# Designing a minibinder for a Hymenobacter siberiensis protein

The target is the maleylpyruvate isomerase N-terminal domain-containing protein from Hymenobacter siberiensis.

Target sequence: MTFSFFACSCLSCRPPSPIITLPLFPELDRLLLELLPSLTPADWQRPTLAREWTVQDVAAHLLDGNLRTFSMLRDGHFGEAPADTSYAGIVAYLNRLNADWVRAARRLSPAALIELLAQSGCEYTAYLNTLDPWAPAAFAVAWAGESASLNWFHMACDYTEKWHRQQLNQHRCGPDRAADATGIFFSHLLRQ

Starting binder: SQEELYDELSEALDDFIENGVSLEDYFDKIDEIVEKYKKEGSVSENVLRVMKIFKIFRGLLLQ

Co-folded model of the target and the binder:
């Protein structure tokens, strides 16, 4: 008998229903790959609502997200570990890692970023489709207060971040198209 | 009602996307809306789980 299933000892208790985001990633990726090739060189240098990051920096961060999913979730390779595992410590650790990557990635051209995002986005979605949303993930989403996580929770966290990050660029560079994403986000996350 | 909650959250999201409301104001508005509907019992467990996810991104997005 596994103790994890019976952590709730009440037979009438049900595990919470998952928030399913897996089917949403292909359209999110399509919108990204429609926007970025349309940008002028000046667009790539515009500041975003994320005060430290330009449009290019946000795109580079999205690439890092795909690659870190491959390294950490698929391959079990984590690299540096946070020293302070409190919420504040993990947020500071993640913000430092993100800033380090973004600074290093500024040497990549927009064209290189687009090519890498197209390839890694396709592989990211393909990888997620190999996962059982109800199975335990390779590691917990500790920054959300989870001591253990199911794959659907990782996917929901990833989708939410990708979506908000993409809106930072969409707001600067593609205002006529940003409103279309509102219904998709809320109808799939909140009505489940 | 839960439908009213959804409508208000959608409006806050539209402000973020279309009007460039600061990230701080956007997250503050989302929290305000959810707390309002908690008092009337209209907040589903799914909405609470989405708010948990939002807590993380607030810390990451405001940097």

All structures and binding changes here are computed predictions, not measurements.

## Helix 3 and its neighbours

The first mutant is S10Y+L60M. Binder Ser10, on helix 1, grazes target Thr182 and Phe186, while binder Leu60, on helix 3, rests against target Leu94. If this pair is tested, it is predicted to come out behind the starting design, which remains the current lead.

Tyr10 lies against target Thr182, Gly183 and Phe186, and Met60 reaches target Asn95 as well as Leu94. However, binder Asp14 loses its hydrogen bond to target Thr182, and binder Ile56 leaves target Ala144. The new contacts may not repay those lost nearby.

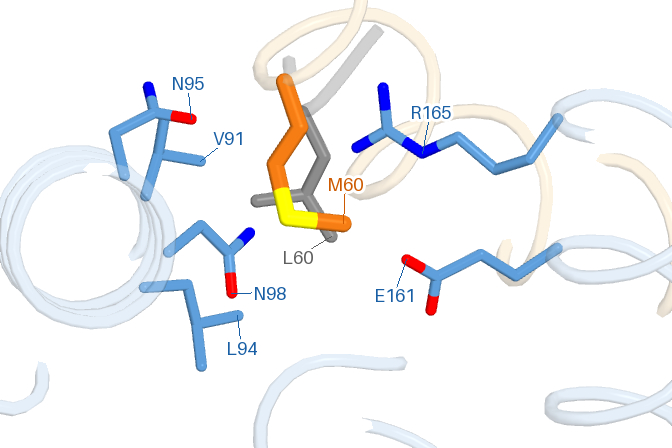
L60M near target Leu94 and Asn95, with the old side chain in gray, the new one in orange and target residues in blue. These views use one predicted model apiece and draw its polar contacts as dashes; the description keeps to bonds found in a majority of the models.

In E18D+I56E, binder Glu18 has no lasting target partner, whereas Ile56 sits against target Trp143 and Ala144. Here is the call: predicted binding is sharply down. The mutant cannot be placed reliably on the target. Pressing a carboxylate against nonpolar side chains is a plausible cause, though the effects of the two edits cannot be separated.

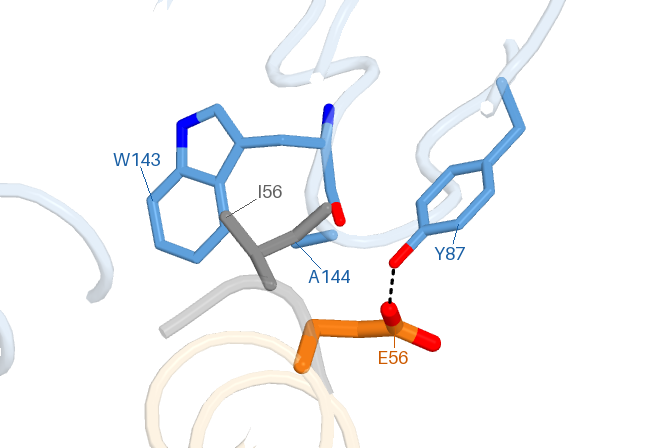
I56E beside target Tyr87, Trp143 and Ala144.

R49L changes a binder arginine that lies against target Pro16 and Trp152 and hydrogen-bonds to the backbone of target Ser17. If it is introduced, the expected verdict for binding is severe impairment. No dependable pose emerges. Arginine probably matters for both its reach and its polar tip: leucine offers a nonpolar surface, but its side chain is shorter and cannot donate a hydrogen bond.

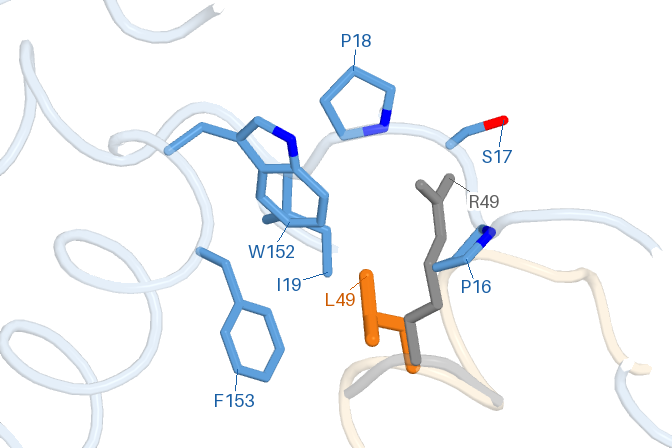
R49L beside target Pro16, Ser17 and Trp152.

I56K+F57K replaces binder Ile56, against target Trp143 and Ala144, and Phe57, against target Cys157, Thr160 and Glu161. Modelled target engagement is greatly reduced relative to the current lead, and the bound arrangement is uncertain. Lysine might seem a natural partner for target Glu161, but burying charged groups means stripping away their water, a cost that may dominate here.

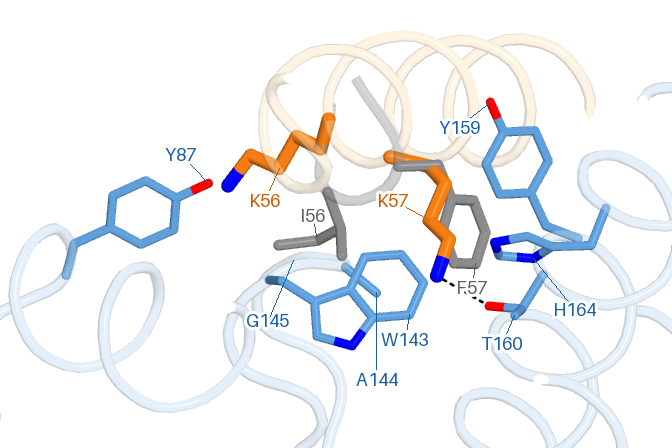
I56K+F57K among target Tyr87, Trp143, Ala144, Thr160 and His164.

V50A+F57K pairs the same edit at position 57 with shortening binder Val50, which touches target Leu189 and Leu190. If tested, it is expected to come out far behind the current lead. There is no trustworthy structure to inspect, but the edits plausibly weaken two separate nonpolar contacts along helix 3.

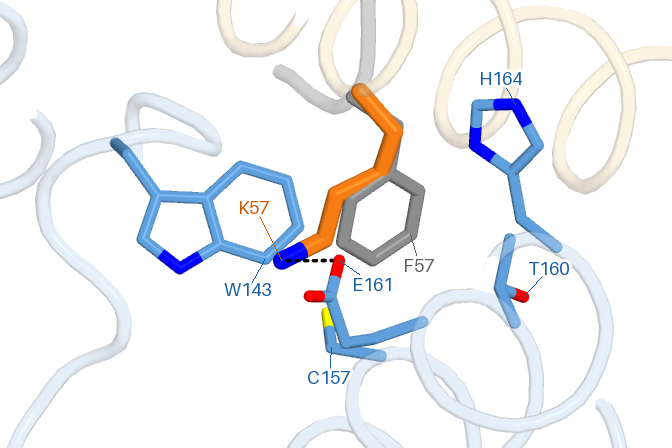
F57K near target Cys157, Thr160 and Glu161.

## Helix 1 and the surface around target Phe186

Y6F+F57K again replaces binder Phe57 and also removes the hydroxyl of Tyr6. That tyrosine contacts target Phe186, Leu190 and Arg191 and hydrogen-bonds to the backbone of target Ser187. The call for this pair is that predicted binding is down.

No pose is convincing. Phenylalanine keeps the ring but cannot make a side-chain hydrogen bond. All three mutants carrying F57K fall behind, which casts suspicion on the lysine, although none tests it alone.

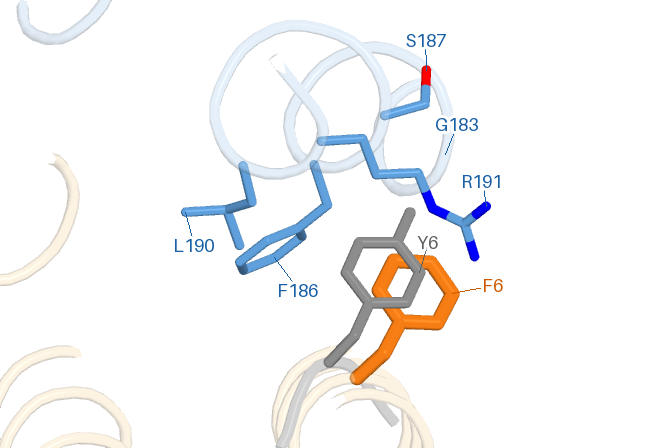
Y6F, overlaid on the earlier design's pose, near target Phe186, Ser187, Leu190 and Arg191.

L9Y replaces a binder leucine that leans on target Phe186. If it is introduced, the computed verdict for binding is impairment. Its contacts cannot be assigned with confidence. A rigid ring with a polar tip may be too bulky for a space that suits leucine, even with an aromatic partner nearby.

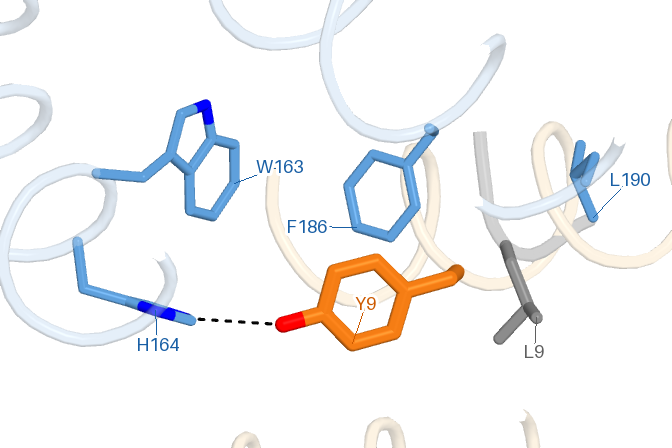
L9Y with target Trp163, His164, Phe186 and Leu190.

L13S+R49F alters binder Leu13, nestled among target Trp163, Thr182, Phe185 and Phe186, and Arg49, the partner of target Pro16, Ser17 and Trp152. The predicted effect on target engagement is a large reduction, with no reliable bound pose. Serine probably leaves a hydrophobic hollow unfilled, while phenylalanine, like leucine before it, cannot supply the arginine's hydrogen bond. Either edit could account for the loss.

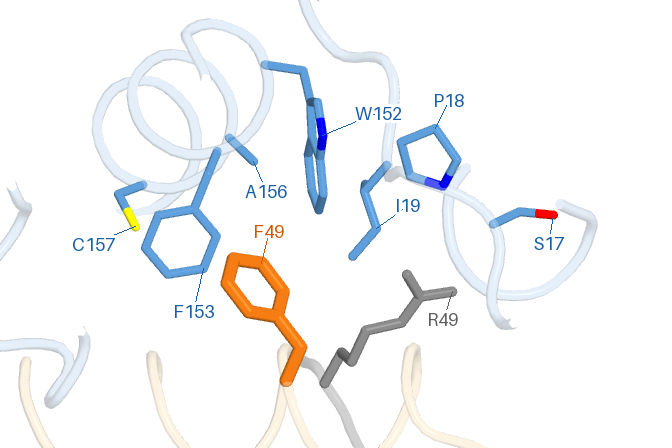
R49F near target Ser17, Ile19, Trp152 and Phe153.

L9R+E45L changes binder Leu9, against target Phe186, and Glu45, on helix 3, which only brushes target Pro16. In a test, this mutant is predicted to finish far behind the current lead. Its position on the target is unresolved. Together with L9Y, it suggests that position 9 prefers a moderately sized nonpolar side chain, though E45L may contribute.

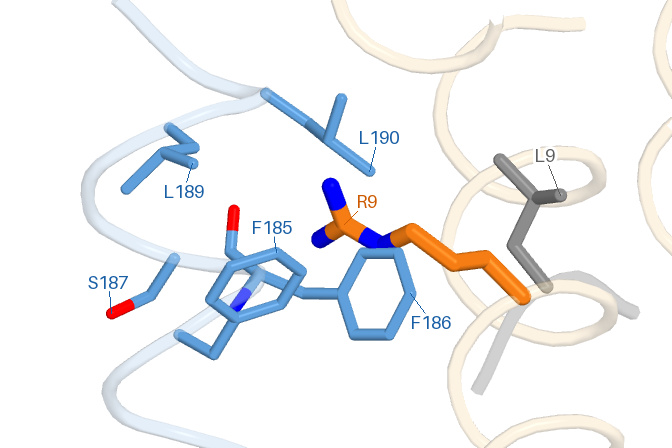
L9R, overlaid on the earlier design's pose, near target Phe185, Phe186 and Leu190.

## The C-terminal part of helix 3

In F54T+G59I, binder Phe54 starts against target Thr160, His164 and Phe185, and the backbone of Gly59 hydrogen-bonds to target Asn95. Here is the call: computed binding is down.

Thr54 keeps only a faint contact with target Thr160, while Ile59 meets target Tyr87. Among other shifts, binder Phe16 loses target His164 and Leu168. Removing the ring at position 54 probably costs more packing than is gained elsewhere, but neither edit is tested alone.

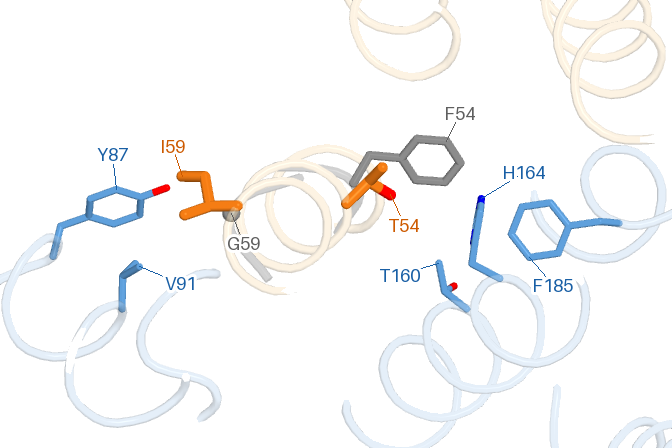
F54T+G59I with target Tyr87, Val91, Thr160, His164 and Phe185.

I56G removes the binder side chain that touches target Trp143 and Ala144. If it is introduced, the predicted verdict for binding is improvement, and this mutant becomes the current lead.

Gly56 only skims target Tyr87, Trp143 and Ala144. Elsewhere, binder Val47 gains target Leu190, and binder Lys52 settles against target Glu146 and Phe153. Some contacts disappear, including the hydrogen bond from the backbone of binder Lys55 to target Tyr87. Glycine usually destabilizes a helix, and the contacts do not fully explain the gain. It may let helix 3 seat differently without bringing in a charge, as glutamate and lysine do.

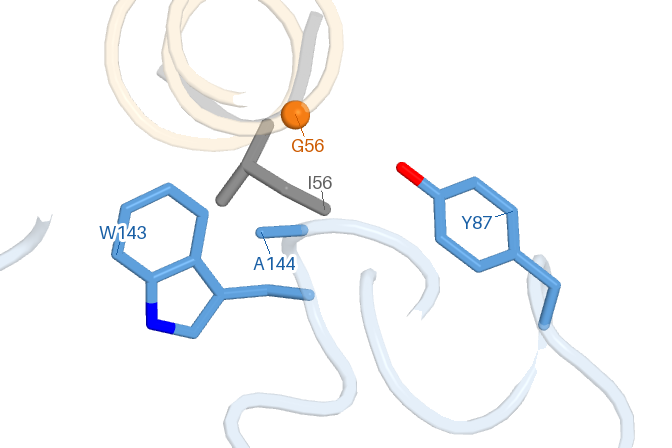
I56G beside target Tyr87, Trp143 and Ala144.

G56I+F57V restores isoleucine at the lightly engaged binder position 56 and shrinks Phe57, which now touches target Trp143, Glu161 and His164. Modelled engagement is reduced relative to the current lead, so Gly56 and Phe57 stay.

Ile56 contacts target Val141, Trp143, Ala144, Phe153 and Cys157, but Val57 reaches only target Thr160 and Glu161. Binder Val47 also loses target Leu190. Undoing the glycine edit and removing the ring may both contribute, and extensive contact at one residue need not improve the whole interface.

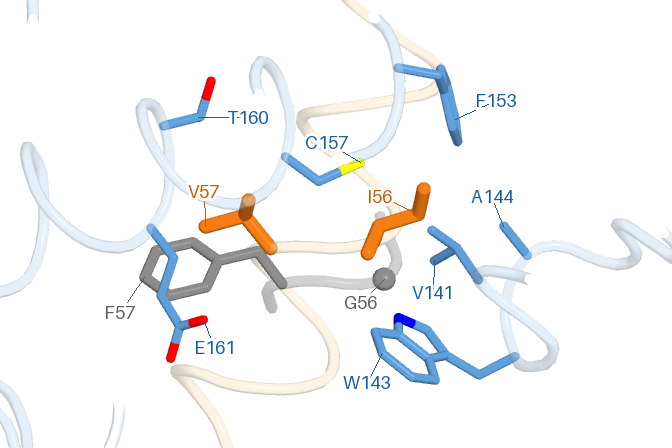
G56I+F57V among target Trp143, Ala144, Phe153, Thr160 and Glu161.

## The edges of the interface

G20L+G59K replaces two binder glycines. Gly20, in a loop, lightly touches target Leu49 and His171, and Gly59 makes its backbone hydrogen bond to target Asn95. If the pair is tested, it is expected to come out ahead of the current lead, and both edits are carried forward.

Lys59 keeps the backbone bond and lies against target Tyr87 and Val91, probably using the nonpolar stretch of its side chain. Leu20 has no persistent target contact, but neighbouring binder Asn19 now meets target Leu49 and His171, and binder Phe16 gains target Trp163. The benefit could come from the lysine, a shifted loop or both.

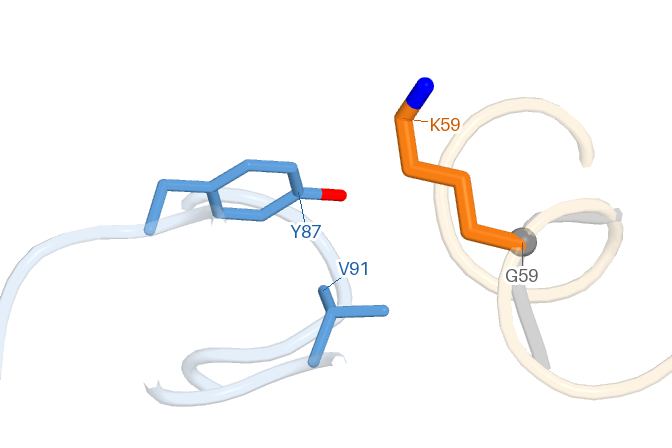
G59K beside target Tyr87 and Val91.

S10E+Q63S changes binder Ser10, in glancing contact with target Thr182 and Phe186, and the terminal Gln63, which rests on target Asn95. The call is that predicted binding is up, and both edits join the current lead.

Glu10 lies against target Phe186 and hydrogen-bonds to the backbone of target Ser187. Ser63 keeps the contact with target Asn95 and adds a hydrogen bond. These bonds may outweigh the contacts that binder Leu13, Asp14 and Ile17 lose with target Thr182, though the credit cannot be divided between the edits.

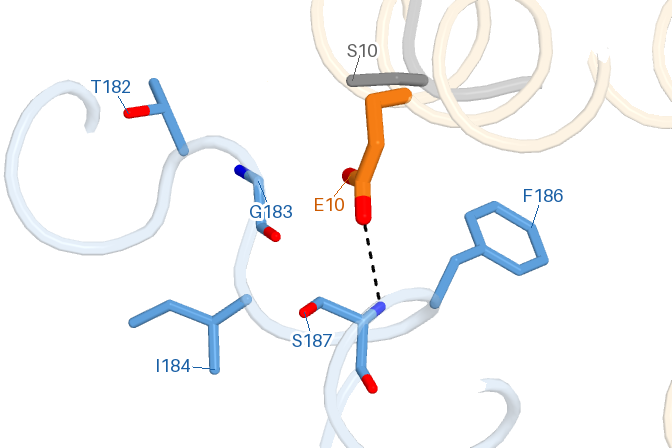
S10E near target Thr182, Phe186 and Ser187.

E3A replaces the binder glutamate that forms a salt bridge with target Arg191. If it is introduced, the expected verdict for binding is essentially no change, and the current lead keeps Glu3. Ala3 makes no stable contact with the target. A salt bridge near the end of a chain may be worth little because water competes for both charges.

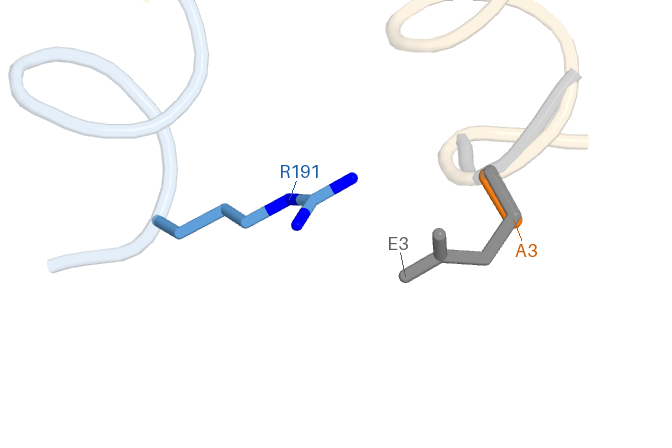
E3A beside target Arg191.

## The whole interface

The best design carries S10E+G20L+I56G+G59K+Q63S. It is predicted to bind far better than the start, and its interface is modelled with confidence.

Final binder: SQEELYDELEEALDDFIENLVSLEDYFDKIDEIVEKYKKEGSVSENVLRVMKIFKGFRKLLLS

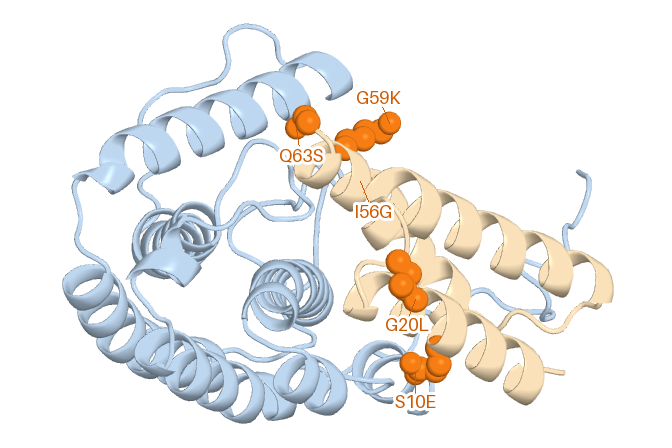
The final complex, with the target in pale blue, the binder in pale orange and side chains that differ from the start as orange spheres.

The predictions favor a largely nonpolar centre. On binder helix 1, that means leucines at 9 and 13, which together cover target Trp163, Phe185 and Phe186. On helix 3, it means Val50 against target Leu189 and Leu190, and aromatic rings at 54 and 57 near target Thr160 and His164. Of these, only position 9 is tested alone. Binder Tyr6, Phe16, Tyr26 and Ile53 also line the modelled interface, though their individual worth is unknown.

Polar groups appear most useful where they have a specific partner. Binder Arg49, bonded to the backbone of target Ser17, has the clearest support. Glu10 and Ser63 are favored as a pair, as are Leu20 and Lys59, while the charge at position 3 seems dispensable. At position 56, glycine is preferred to isoleucine.

The predictions argue against tyrosine at binder position 9 and against trading Arg49 for a nonpolar residue. With the weaker evidence of paired edits, they also discourage charges at 9, 56 and 57, and smaller side chains at 13, 50, 54 and 57.